Nanobody substitutions against a DUF6129 domain-containing protein

The target, a DUF6129 domain-containing protein from Pseudomonadota: MTPEVTEKVAAAVTRIGLADGETTLAQLRSEFPGLRFAWCWDDDVGSGKPVWDSDLFALYLYESGDHCLGLTTDYASAGGFLVAEKVEE

The starting nanobody: QVQLVESGGGLVQAGGSLRLSCAASGSISGLNVYGWYRQAPGKQRDFLAVISRRGRAEYADSVKGRFTISRDNAKNTAYLQMNSLKVEDTAVYYCAASRFPYAEDPYWGQGTQVTVSS

Predicted starting complex, target first:
Amino acid sequence: MTPEVTEKVAAAVTRIGLADGETTLAQLRSEFPGLRFAWCWDDDVGSGKPVWDSDLFALYLYESGDHCLGLTTDYASAGGFLVAEKVEE
Amino acid sequence: QVQLVESGGGLVQAGGSLRLSCAASGSISGLNVYGWYRQAPGKQRDFLAVISRRGRAEYADSVKGRFTISRDNAKNTAYLQMNSLKVEDTAVYYCAASRFPYAEDPYWGQGTQVTVSS
């Protein structure tokens, strides 16, 4: 995993949009079949540092287990991304 | 260690309403999201609705306006209010729980049958 991949995924999320979290995930999984993806509203992330951040969403590096999602800051151990959609109010 | 138990299914006439419940127990700390899905005979399991711990919800277009997901965090229970039921809503309805919405491997309940007759 490299920062270049992060930028490609960020560009893809920007193009696909976030109108529907299920649709966004399905398209990302299709475009990046070697990577794992999760999505949430940004106030549900908990602890962690984003590797990409904008007004509309942030990306976090994701190291997967069975039913648990592990967030990491280490590109060497990362296998995918959590897409955190920014909540407006 | 997580157990999800659906209830409230049954037979209802078209145009009627049902309310499904999903009670969660066991090691549920960190499970922030409940979802409802359904599977009709010979069909794939379809997403219906999802709700976060903070009460944010998303719905499939096919049920938007007719179905409402809600939750009671004190009871660790999620609900699906289904109004204006149609024959095509006939399916087994499943509760799911996970850390994040749309998880590939959520915890599943055993399902509850909903049958809508004309």

Residues are numbered sequentially along each chain, without an antibody numbering scheme. The target's site includes strand residues Trp39, Cys40, Trp41 and Leu82, loop residues His67, Leu69 and Leu71, and helical residues Glu22, Arg29, Asp43 and Asp44. The starting binder meets it through CDR2, near Trp41 and Asp43, and CDR3, which spans Arg29 to His67.

All structures, and all judgments of whether binding rises, falls or holds, are computed rather than measured. Each variant is made from and compared with the incumbent, the best design so far.

The first variant, Ala103Ser in CDR3, is predicted to impair binding. The alanine has no persistent target contact, and the serine variant cannot be placed reliably, so the contacts offer no explanation. The starting design remains the incumbent.

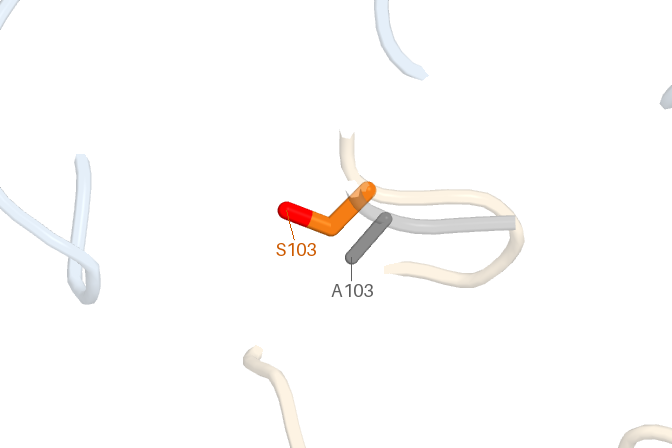
Ala103Ser, with no target residue near enough to draw; close-ups show old side chains in gray, new ones in orange and target residues in blue. These views use one predicted model apiece and draw its polar contacts as dashes; some don't hold up in repeat predictions, and the text doesn't count them.

Glu58Lys in CDR2 leaves predicted binding about level and is not kept. The glutamate rests on target Trp41, close to the similarly charged Asp20 and Glu85. Lysine removes that repulsion and touches both Trp39 and Trp41, which apparently is not enough.

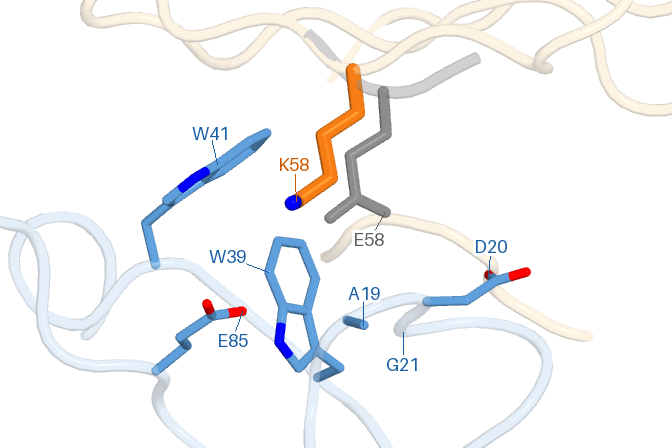
Glu58Lys with target Asp20, Trp39, Trp41 and Glu85.

With Arg54Ile, Arg56Trp, Phe100Ile and Tyr107Ser, the modelled interface deteriorates sharply. In the incumbent, both CDR2 arginines form salt bridges to target Asp43, while in CDR3 Phe100 nestles against Ala38, Cys40, Leu69 and Leu82, and Tyr107 against His67. The variant has no dependable pose, and no single substitution can be blamed.

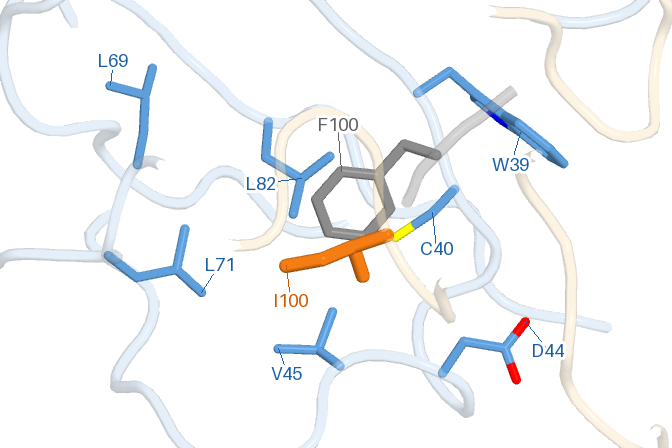
Phe100Ile with target Cys40, Leu69, Leu71 and Leu82.

Arg54Pro, Glu58Arg, Phe100Leu and Asp105Asn together are predicted to destabilize the complex severely, leaving its arrangement uncertain. They remove a charged partner of target Asp43, take the ring out of a hydrophobic patch and alter a CDR3 neighbour of target His67. Proline may also constrain CDR2.

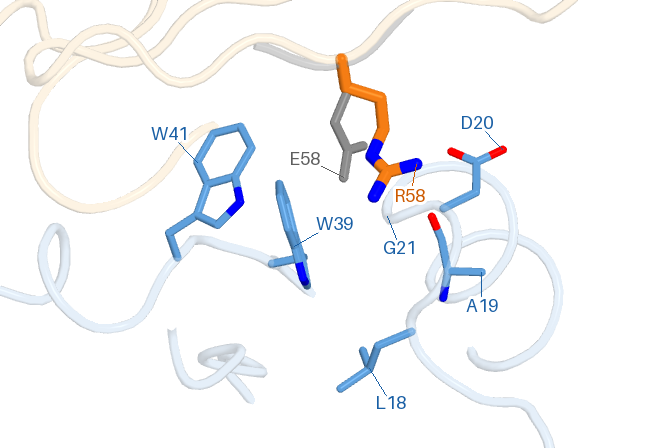
Glu58Arg, overlaid on the incumbent's pose, with target Asp20, Trp39 and Trp41.

Combining Ile28Thr, Ser52Asn, Phe100Tyr and Tyr102Phe is predicted to diminish binding, again without a trustworthy pose. Ile28 in CDR1 has no regular contact, Ser52 touches target Trp41, and Tyr102 lies against Gly21, Glu22, Leu25 and Trp39. A hydroxyl at position 100 might sit poorly among the target's leucines, but this variant cannot isolate that.

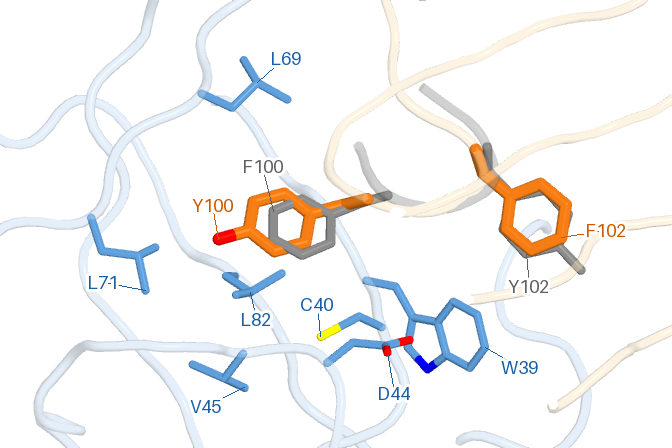
Phe100Tyr and Tyr102Phe with target Trp39, Cys40, Leu69 and Leu82.

Ser52Asn alone, in CDR2, is predicted to improve binding. Serine only rests against target Trp41. Asparagine retains that contact and hydrogen-bonds to Asp43 and Asp44, probably because its longer side chain brings an amide donor within their reach. This becomes the incumbent, showing that a rejected combination can conceal a useful substitution.

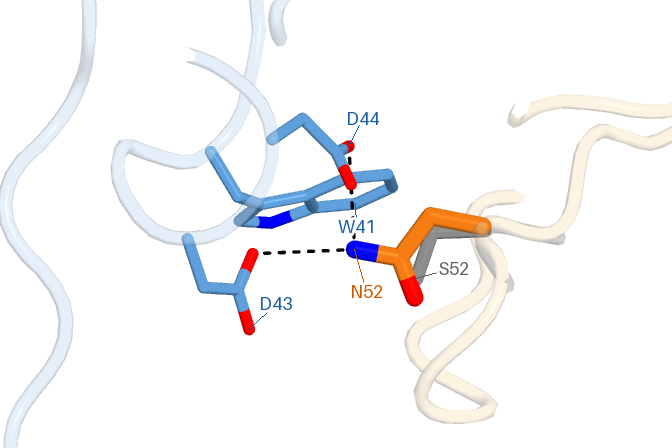
Ser52Asn with target Trp41, Asp43 and Asp44.

Pro101Ala in CDR3 is predicted to stabilize the complex. Proline lies along target Trp39, Cys40 and Trp41 but has no backbone NH to donate. Alanine has one, and a backbone-to-backbone hydrogen bond to Trp39 appears, a likely source of the gain. Binder Phe100 also reaches target Leu71, Tyr102 gains a backbone hydrogen bond to Arg29, and Glu104 meets Arg36. Hydrogen bonds from binder Asn52 to Asp43 and from Arg99 to the Val45 backbone are lost. Ala101 is carried forward.

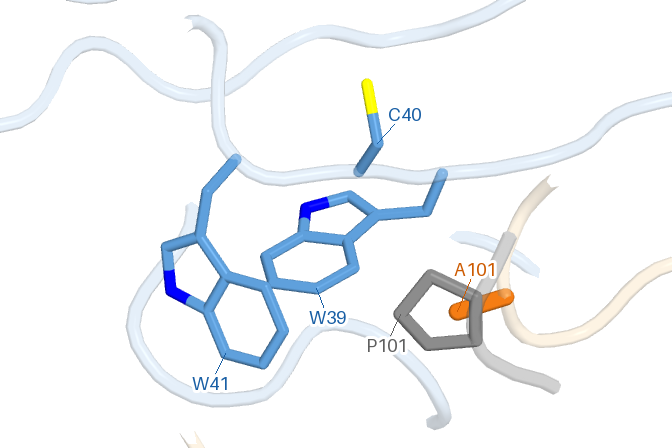
Pro101Ala with target Trp39, Cys40 and Trp41.

Phe100Ile on its own is predicted to impair binding greatly. Phenylalanine contacts target Cys40, Leu69, Leu71 and Leu82, whereas isoleucine reaches only Cys40 and Leu69. Binder Ala101 loses its bond to Trp39, Arg99 its bond to the Leu69 backbone, and framework Phe47 its contact with Glu22, although Asn52 regains Asp43. Hydrophobicity alone seems insufficient: the broad ring probably fills this patch and holds the loop in place.

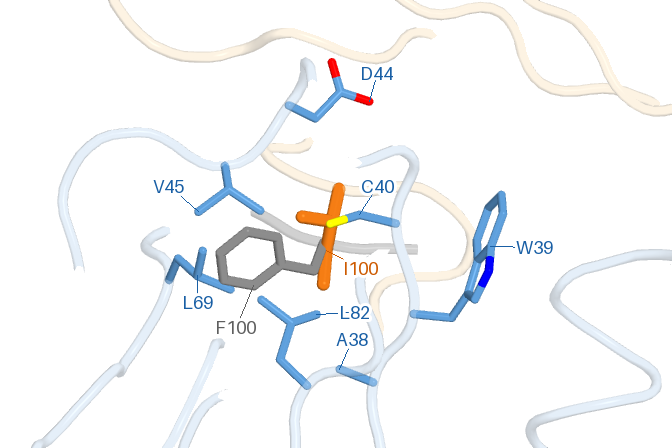
Phe100Ile with target Ala38, Cys40, Leu69 and Leu82.

With Glu58Leu, the modelled interface improves. Leucine removes the negative charge near target Glu85 and lies against Trp39 as well as Trp41. Lysine reached the same tryptophans in an earlier background without benefit, suggesting that they prefer a compact, nonpolar neighbour. Binder Asp105 gains contact with target His67, while Glu104 loses a salt bridge to Arg36. Leu58 joins the incumbent.

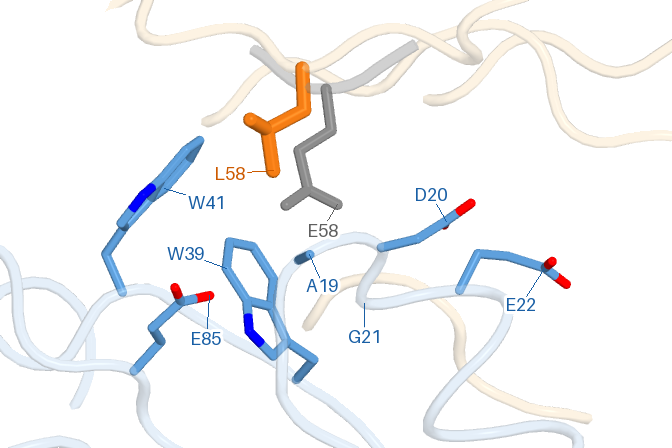
Glu58Leu with target Trp39, Trp41 and Glu85.

Arg56His, Leu58Phe, Arg99Asn and Tyr107Thr are predicted to diminish binding steeply. The original side chains all lie against the target: Arg56 at Trp41 and Val87, Leu58 at both tryptophans, Arg99 at Leu69 and Tyr107 at His67. Reshaping them together may spoil the fit, but no reliable pose shows how.

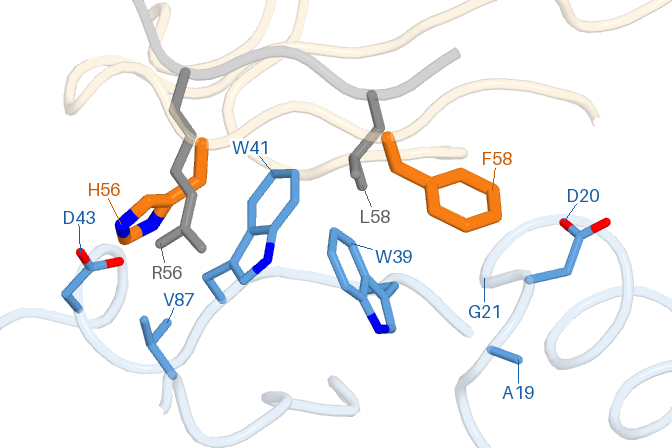
Arg56His and Leu58Phe with target Trp39, Trp41, Asp43 and Val87.

The set Arg54Lys, Arg56Glu, Phe100Asp and Pro106Tyr is predicted to destabilize the complex badly, and its placement is unresolved. Binder Pro106 only grazes target His67, and lysine preserves the charge at 54. Likelier liabilities are the new acids, one near the target's aspartates and one in its hydrophobic patch.

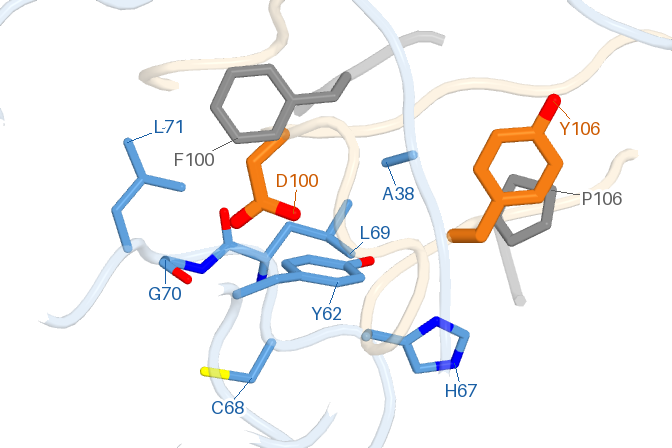
Phe100Asp and Pro106Tyr, overlaid on the incumbent's pose, with target His67, Leu69 and Leu71.

Gly30Ser, Tyr34Met, Tyr102Phe and Ala103Ser together are predicted to boost binding. CDR1 positions 30 and 34 make no lasting contact before or after, though nearby Asn32 gains a hydrogen bond to target Asp44. Phe102 keeps the tyrosine's contacts with Gly21, Glu22, Trp39 and Arg29 but leaves Leu25. Position 103 still only brushes the target. All four are carried forward, and none can be credited individually. Since Ala103Ser alone was unfavorable in the starting design, either its effect depends on context or the others outweigh it.

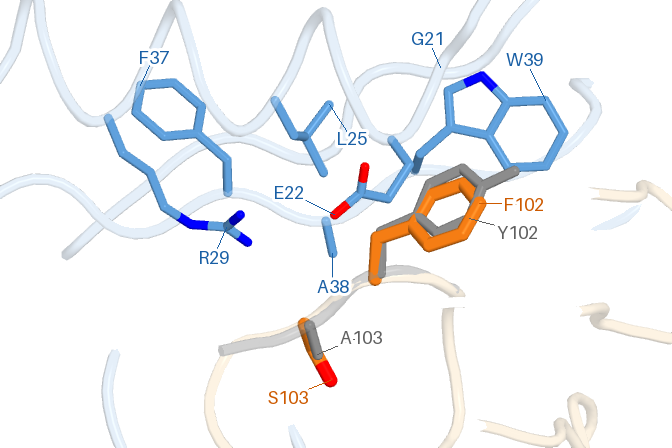
Tyr102Phe and Ala103Ser with target Glu22, Leu25, Arg29 and Trp39.

Under Asn52Val, Ala101Asp, Asp105Glu and Tyr107Leu, the modelled interface deteriorates drastically and no pose is convincing. Valine cannot reproduce the asparagine's hydrogen bond to target Asp44, and aspartate puts charge beside Trp39. The other substitutions lengthen the acid paired with target Arg36 and remove the ring against His67. Any could contribute.

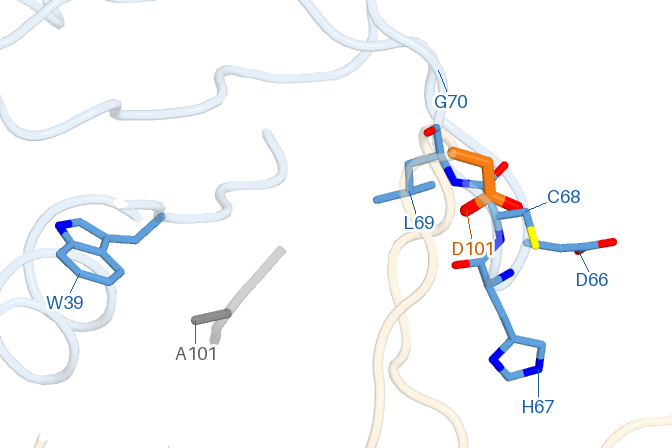
Ala101Asp, overlaid on the incumbent's pose, with target Trp39, Asp66, His67 and Leu69.

Ser30Phe, Arg54Asn, Phe100Ala and Tyr107His are predicted to impair binding heavily. Position 30 stays clear of the target, and His107 still meets target His67. Asn54 trades salt bridges to Asp43 and Asp44 for a hydrogen bond to Asp43. Binder Asn32 shifts its bond to the Asp44 backbone, and Arg99 touches Leu71. Ala100 merely skims the hydrophobic patch, making it the leading suspect given the isoleucine result.

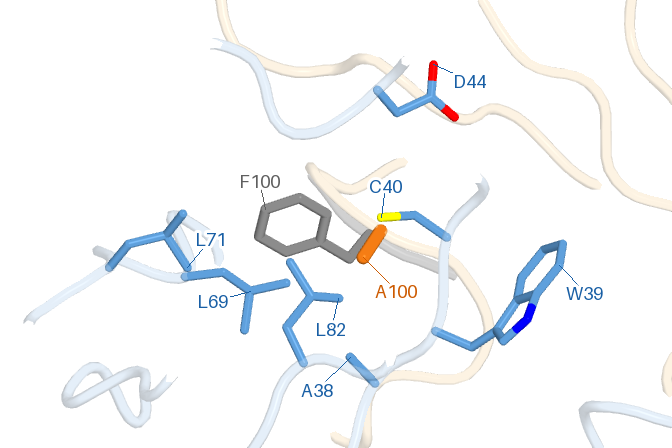
Phe100Ala with target Cys40, Leu69, Leu71 and Leu82.

Arg54Ala leaves predicted binding essentially unchanged and is not adopted. The salt bridges to target Asp43 and Asp44 vanish, with nothing replacing them. Such pairs can contribute little when water competes for the charges, which may apply here. This also weakens the case against position 54 in the earlier combinations.

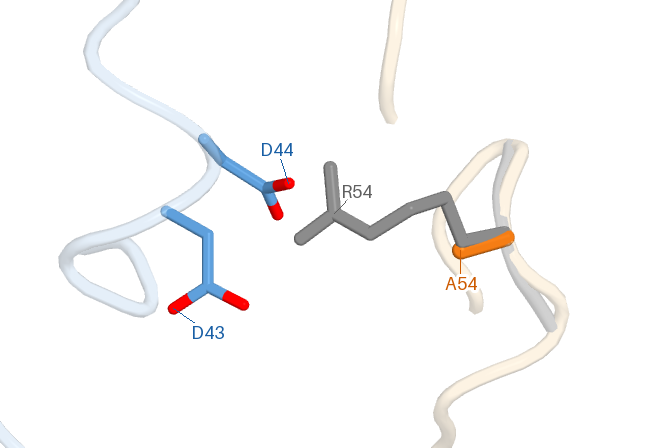
Arg54Ala with target Asp43 and Asp44.

Ala57Thr in CDR2 makes little difference to the modelled interface, so the incumbent stands. Both residues only graze target Trp41, and a renewed contact between binder Phe100 and target Leu69 brings no evident benefit.

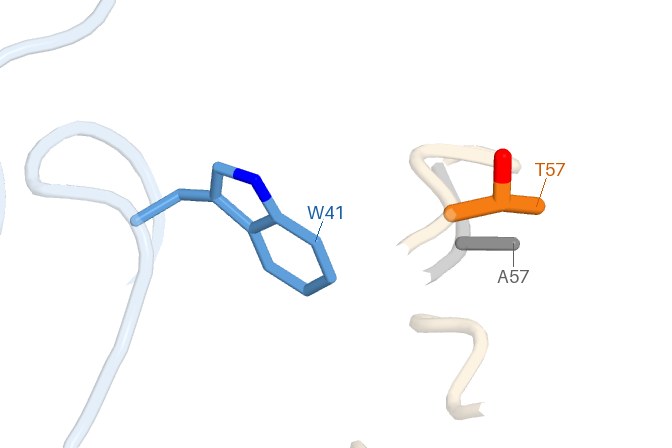
Ala57Thr with target Trp41.

The best design overall carries Gly30Ser, Tyr34Met, Ser52Asn, Glu58Leu, Pro101Ala, Tyr102Phe and Ala103Ser. It has a confidently modelled interface and is predicted to bind far better than the start.

Its sequence: QVQLVESGGGLVQAGGSLRLSCAASGSISSLNVMGWYRQAPGKQRDFLAVINRRGRALYADSVKGRFTISRDNAKNTAYLQMNSLKVEDTAVYYCAASRFAFSEDPYWGQGTQVTVSS

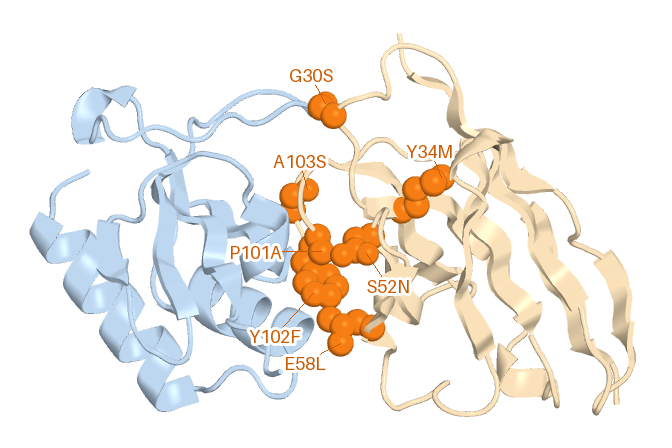
The final complex, with the target pale blue, the binder pale orange and side chains that differ from the start as orange spheres.

The predictions favor a binder anchored around the target's Trp39 to Trp41 strand. Position 100 suits phenylalanine, against target Cys40, Leu71 and Leu82, and position 101 suits alanine, whose backbone can bond to Trp39. Leucine at 58 covers the tryptophans, asparagine at 52 hydrogen-bonds to Asp44, and an aromatic ring at 102 lies by Glu22 and Trp39. Binder Glu104 and Asp105 complement target Arg29 and Arg36, and Tyr107 meets His67, although none was tested alone. Arg54 appears dispensable, and position 57 tolerates threonine.

The predictions argue against proline at 101, charge at 58 and, most strongly, replacing Phe100: every variant that does so fares worse, though only isoleucine was tested in isolation.